The target was stage III sporulation protein D from Clostridia, with the sequence: MKGDPEQRAVLLGEYIVQHSATVRAAAAAFGFSKSTVHKDVAFRLREVSPGLFEQVKAILARNKAERHLRGGAATREKYSRLHHAGQAGH

The starting design was an 80-residue minibinder: MKVKDLEKEIKKAKTKKELAKVAKKLAKAAEKEMKEKSKEEAERLKRKIKKLLSRLESRLPPPFPGAIQDLYRILRNARQ

In silico complex, binder last:
């Protein structure tokens, strides 16, 4: 589908938020390249839906932090634990 | 017509084609019911739709059909 890049960016952002997904996972889910997904959610989405962009940014940052705490993708269920254990408040 | 009835339809679907059809029905029902619900009812319905969406995604092979995209749009556009 040669769909509207703006609609694509919104879709990809929504998927990432719903699943706490990586860029790679979102690419596979909808048949896009990783570079397309990255461009959509890191740049295009900010212009189209700033609120969703901020949510996606937070998810991707947490996924990256989760990688530092874990030994593998199996820790997706513990996403909220990582968020809760955040050290910023102290 | 009702999102709650489609949970059973998802369980009954045996093929990818059947499951994709149920996804279309779910998207249609979700859009209609979200327009009719109060703020509180819409939040409960959103949680149910998210659950069913997750079940569809676990059984459908990527890339996902267009109905899945519609469900994401409906959840995002629902009352906030």

The site lay on a helical surface of the target, where nonpolar L11, A29 and F30 adjoined E14, Y15 and H19. The binder met it with E57 on helix 3, the loop residues P62, P63 and F64, and Q69 and Y72 on helix 4. All structures and binding outcomes described here were computed, not measured experimentally.

Each mutation was made in the best design so far, called the reference, and judged against it. The starting design was the first reference.

## Trial 1: F64->M

Binder loop residue F64, which lay against target Y15, A29 and F30 and shared a backbone hydrogen bond with A29, was replaced by methionine. The result was a predicted loss, and the variant could not be placed reliably on the target. Methionine is hydrophobic, but its flexible chain may have filled the space less well.

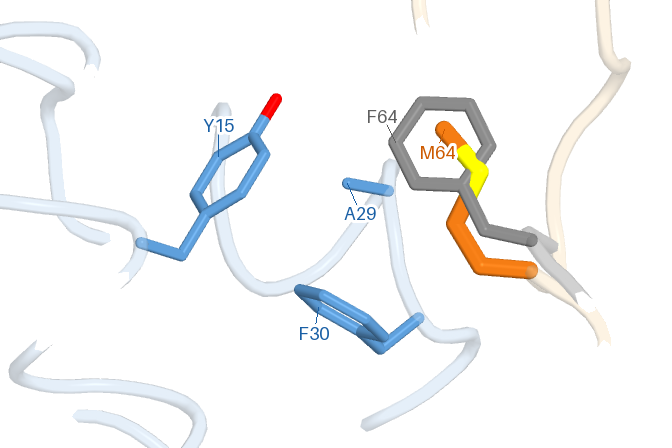
F64->M beside target Y15, A29 and F30, with the old side chain in gray, the new one in orange and target residues in blue. Only one of the repeated predictions is pictured each time, with dashes for its possible hydrogen bonds; the description keeps to bonds found in a majority of the models.

## Trial 2: F64->N

Asparagine took the place of the same ring beside target Y15, A29 and F30. This variant was a poorer predicted binder, with an uncertain binding mode. A small polar amide was probably ill suited to a largely nonpolar patch.

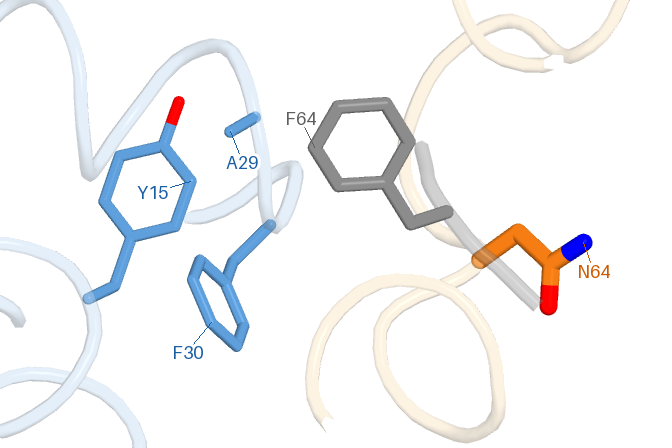
F64->N with target Y15, A29 and F30.

## Trial 3: F64->I

Binder F64 was next changed to isoleucine, presenting a branched aliphatic group to target Y15, A29 and F30. A predicted loss followed, and no dependable complex emerged. Hydrophobicity alone appeared insufficient, perhaps because branching next to the backbone fitted this loop poorly.

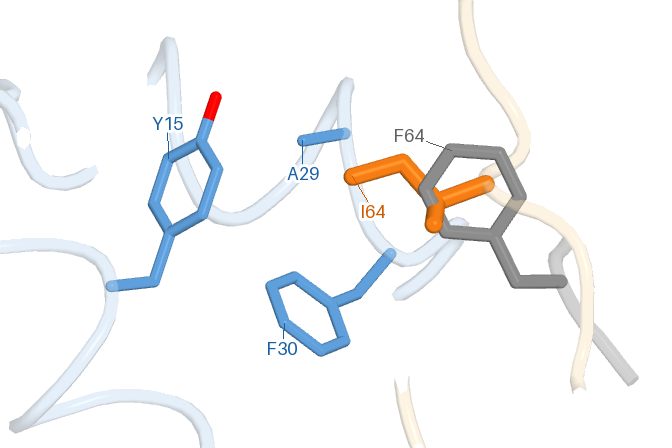
F64->I near target Y15, A29 and F30.

## Trial 4: E57->V

On binder helix 3, E57 rested against target H19 and hydrogen-bonded to it. Mutation to valine produced a poorer predicted binder whose position on the target was unresolved. The valine side chain cannot form hydrogen bonds, which likely left the histidine without this partner.

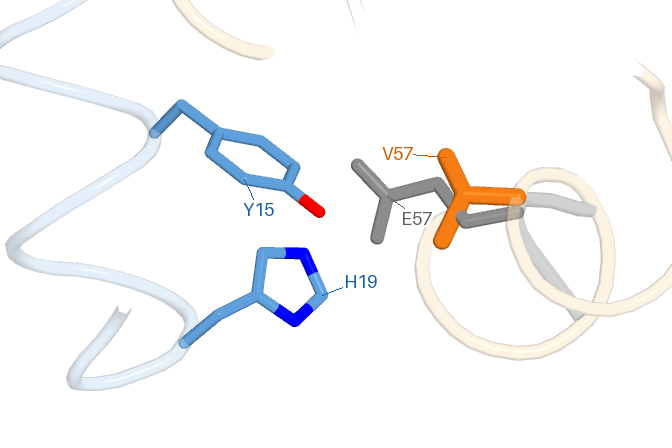
E57->V, overlaid on the reference pose, with target Y15 and H19.

## Trial 5: R76->L

Binder R76, on helix 4, only grazed target E14 and was mutated to leucine. The change brought a predicted loss and left no trustworthy contacts to examine. One possible reason was that a purely nonpolar side chain offered nothing to the nearby carboxylate.

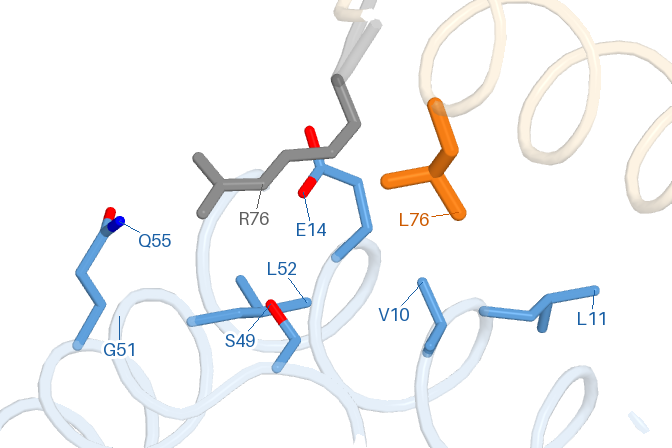
R76->L with surrounding target residues, including V10, E14 and L52.

## Trial 6: E57->N

Binder E57, the hydrogen-bond partner of target H19, was changed to asparagine. The variant was a poorer predicted binder and had no well-defined placement. Although asparagine can form hydrogen bonds, it may have lacked the reach or the charge to engage the histidine.

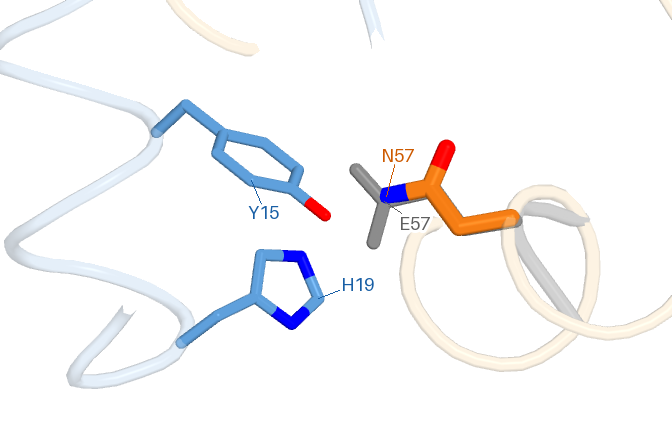
E57->N, superimposed on the reference pose, with target Y15 and H19.

## Trial 7: Y72->F

Y72 on binder helix 4 contacted target L11, E14 and Y15 and formed a hydrogen bond with H19. Substituting phenylalanine, which removes only the hydroxyl, gave a predicted loss. The bound arrangement was uncertain, but so small a chemical change suggested that the bond to target H19 mattered.

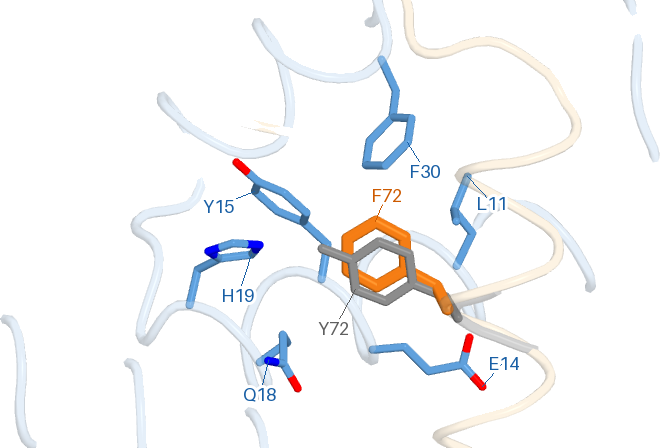
Y72->F, overlaid on the reference pose, with target L11, E14, Y15, Q18, H19 and F30.

## Trial 8: F64->V

Valine replaced binder F64 at its contact with target Y15, A29 and F30. The outcome was a predicted loss, without a reliable model of the complex. Valine branches beside the backbone, as isoleucine does, and may also have been too short to cover the patch.

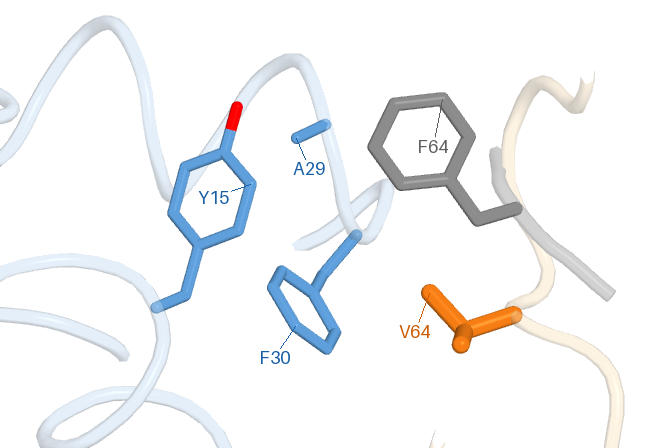
F64->V beside target Y15, A29 and F30.

## Trial 9: Y72->W

Binder Y72, seated against target L11, E14 and Y15 and bonded to H19, was enlarged to tryptophan. This made a poorer predicted binder that could not be positioned with confidence. The indole is bulkier and holds its polar group elsewhere, so it probably could not reproduce both the packing and the hydrogen bond.

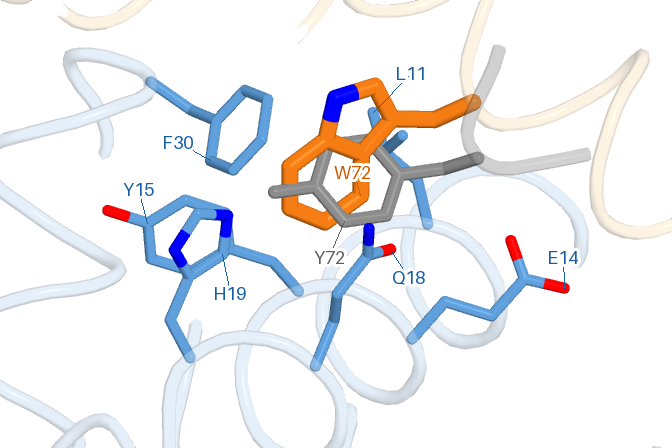
Y72->W among target L11, E14, Y15, Q18, H19 and F30.

## Trial 10: Q69->I

Q69, on binder helix 4, touched target L11 and F30 and was replaced by isoleucine. The mutation caused a predicted loss, so the starting design remained the reference. No clear interface was obtained. Despite the nonpolar neighbors, the position may have favored the longer reach or polar tip of glutamine.

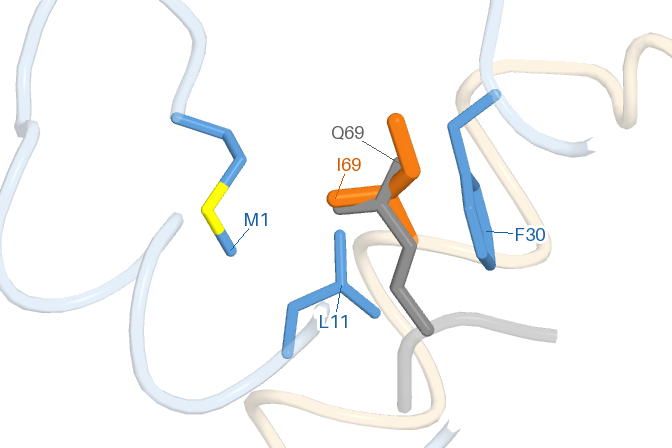
Q69->I with target M1, L11 and F30.

## Trial 11: R76->H

Histidine was substituted for binder R76, which had made only glancing contact with target E14. The predicted gain was large, and this variant became the reference.

H76 hydrogen-bonded to target E14 and packed against V10, E14 and L52. Other residues of binder helix 4 also gained contacts: Y72 with target F30, R73 with target Q7, and R79 through a salt bridge with target E14. Binder F64, meanwhile, no longer touched target Y15. A compact ring able both to pack and to form a hydrogen bond plausibly seated the helix better than either the long arginine or the nonpolar leucine.

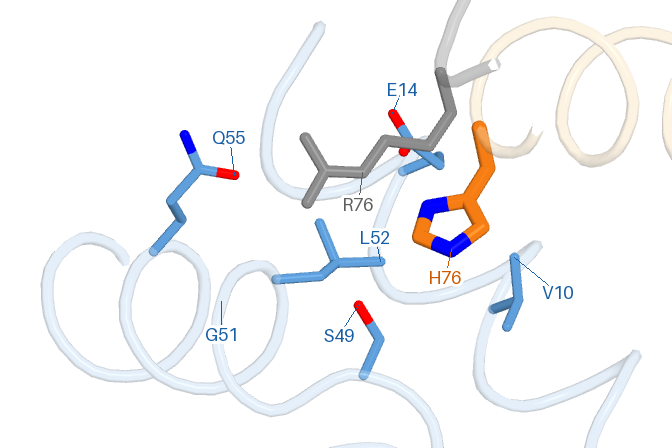
R76->H with nearby target residues, including V10, E14, L52 and Q55.

## Trial 12: F64->R

In the reference carrying H76, binder F64 lay against target A29 and F30 and kept its backbone hydrogen bond to A29. Changing it to arginine yielded a far poorer predicted binder, with no credible bound arrangement. Burying a charged group against these nonpolar residues was probably costly.

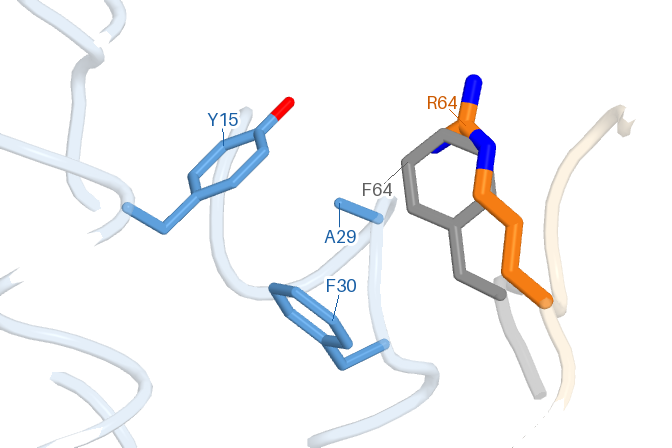
F64->R, superimposed on the reference pose, with target Y15, A29 and F30.

## Trial 13: Q69->I

Isoleucine was tested at binder position 69 with H76 now present, while the glutamine it replaced still contacted target L11 and F30. This time the predicted loss was large, and the placement was again unreliable. A loss in both backgrounds pointed to a local mismatch, possibly from crowding by a branched side chain close to the helix.

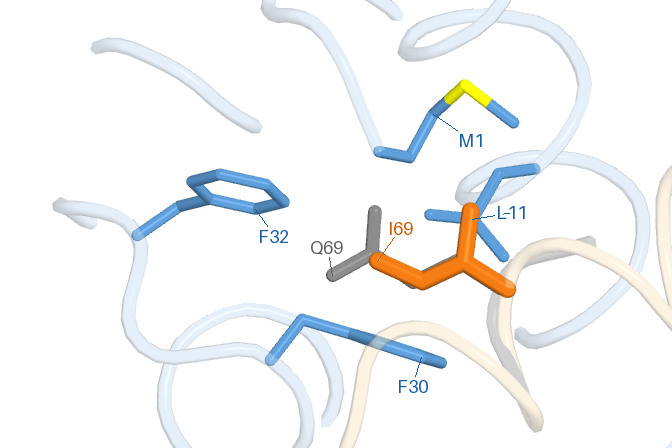
Q69->I near target M1, L11, F30 and F32.

## Trial 14: S54->R

Binder S54, a helix 3 residue without persistent contact with the target, was mutated to arginine. The variant was a better predicted binder, and R54 was carried forward with H76 in the new reference.

R54 formed no consistent target contact either, and binder H76 lost its hydrogen bond to target E14. The contacts therefore did not explain the gain. An indirect effect through helix stability or overall charge was possible but untested.

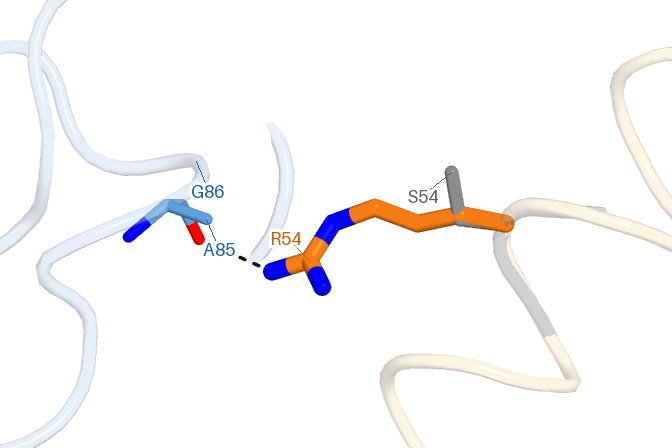
S54->R with target A85 and G86, the earlier binder overlaid on the variant's pose.

## Trial 15: Y72->L

Binder Y72 now touched target L11, E14, Y15, Q18 and F30 while hydrogen-bonding to H19. Its replacement by leucine led to a large predicted loss, and the complex was poorly defined. Together with the phenylalanine and tryptophan results, this suggested that the site favored both a ring of tyrosine's size and its hydroxyl.

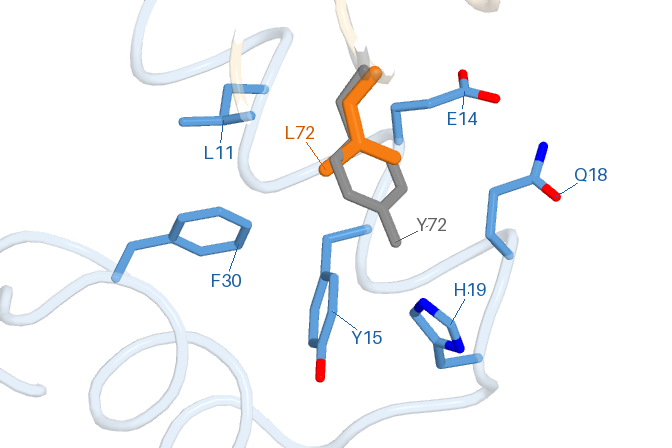
Y72->L among target L11, E14, Y15, Q18, H19 and F30.

## Trial 16: R73->L

On binder helix 4, R73 lay against target Q7 and L11 and was changed to leucine. A predicted gain resulted, and L73 joined R54 and H76 in the reference.

L73 kept the contacts with target Q7 and L11 and added M1 and V10. The hydrogen bond from binder H76 to target E14 returned, while binder K50 lost contact with target Q18. Leucine likely matched this mostly hydrophobic surface better than a charged arginine did.

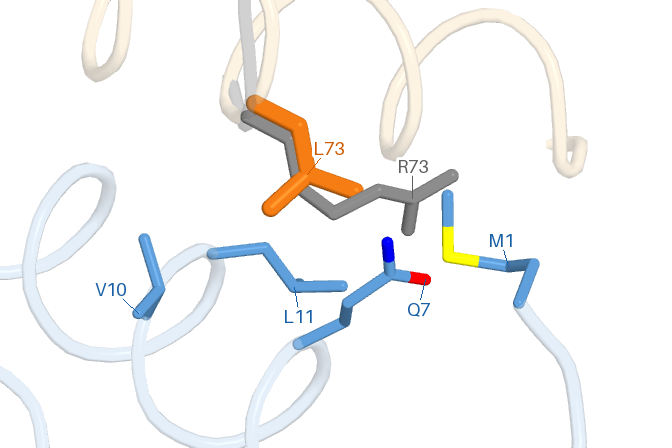
R73->L with target M1, Q7, V10 and L11.

## Trial 17: E57->Q

Binder E57, still hydrogen-bonded to target H19, was exchanged for glutamine, a neutral residue of nearly the same shape. The variant was a far poorer predicted binder.

Q57 only brushed target Y15 and H19, without the hydrogen bond, and binder I68 lost its contact with target F30. Since length was preserved, the carboxylate itself appeared to matter, probably as a stronger acceptor for the histidine. The valine and asparagine results agreed with that reading.

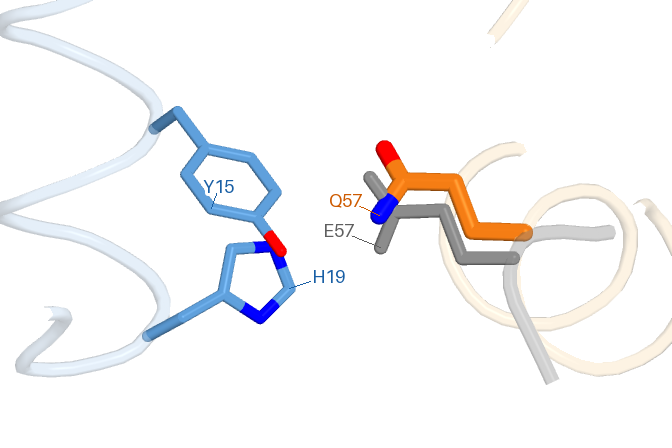
E57->Q beside target Y15 and H19.

## Trial 18: Q69->L

Leucine replaced binder Q69, which in this reference contacted target M1, L11 and F30. The mutation produced a large predicted loss and no dependable binding mode. Leucine suits helices well, so poor helix formation was unlikely to be a cause shared with isoleucine. Glutamine's slender shape or its amide seemed more relevant, although its contacts showed no hydrogen bond to the target.

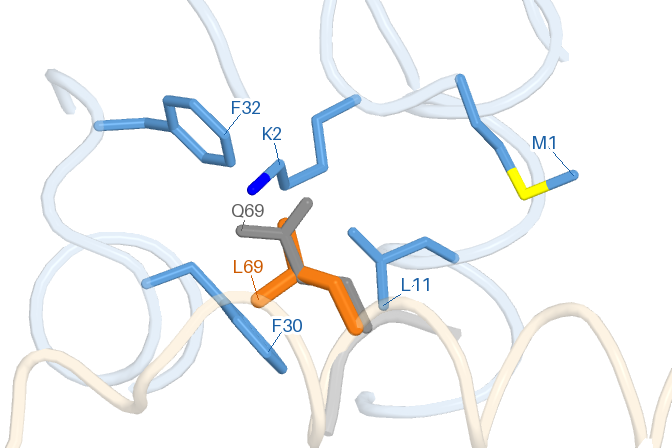
Q69->L with target M1, K2, L11, F30 and F32.

## Trial 19: F64->L

Binder F64, resting on target A29 and F30 with a backbone hydrogen bond to A29, was mutated to leucine. Predicted binding was essentially unchanged, and the reference kept F64.

L64 preserved both the packing and the backbone bond, so an aromatic ring appeared dispensable in this background. Leucine branches at the same carbon as phenylalanine and may have mimicked it better than methionine, isoleucine or valine. Those were tested only in the starting design, however, where F64 also touched target Y15.

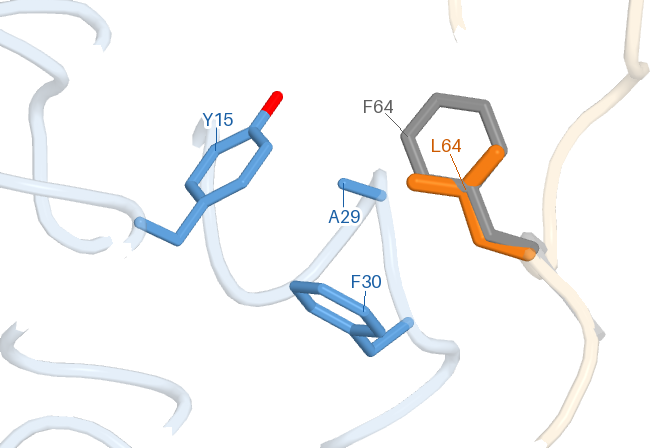
F64->L near target Y15, A29 and F30.

## The final design

The best design overall came from trial 16 and combined S54->R, R73->L and R76->H. It was a far better predicted binder than the starting design, with a confidently modelled interface.

Its sequence was: MKVKDLEKEIKKAKTKKELAKVAKKLAKAAEKEMKEKSKEEAERLKRKIKKLLRRLESRLPPPFPGAIQDLYLILHNARQ

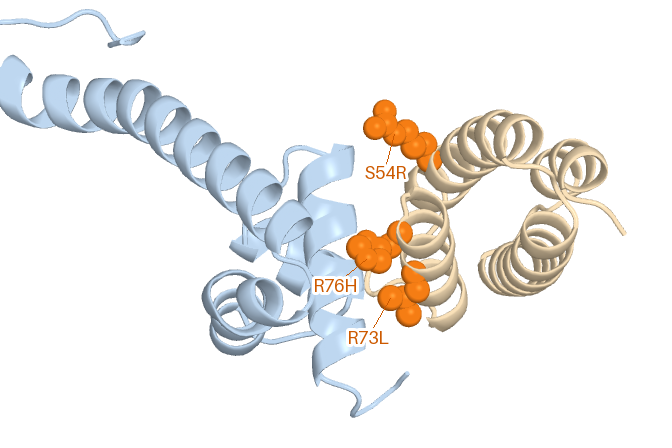
The whole final complex, with the target in pale blue, the binder in pale orange and the side chains that differ from the start as orange spheres.

## What the predictions favored

Binder helix 4 carried much of the interface. The predictions favored tyrosine at position 72, packed among target L11, E14, Y15, Q18 and F30 and hydrogen-bonded to H19, and glutamine at 69, against target M1, L11 and F30. Histidine at 76, which gave the largest predicted gain, combined packing on target V10 with a hydrogen bond to E14, and leucine at 73 covered the neighboring hydrophobic surface. Binder R79 formed a salt bridge with target E14 and a hydrogen bond with Q55, and binder I68 touched target F30, but neither was varied.

Outside that helix, the predictions favored glutamate at binder position 57 to pair with target H19, and phenylalanine at 64 against target A29 and F30, with leucine comparable in the final background. Binder P62 and P63, also unvaried, lay on the same patch. Arginine was preferred to serine at binder position 54, for no reason evident in the contacts.

The binder changes to avoid, by these predictions, were removing the carboxylate at 57, removing the hydroxyl or altering the ring at 72, and placing methionine or a polar, charged or beta-branched residue at 64. Added hydrophobicity was favored only selectively: leucine brought a predicted gain at 73 but predicted losses at 69, 72 and 76.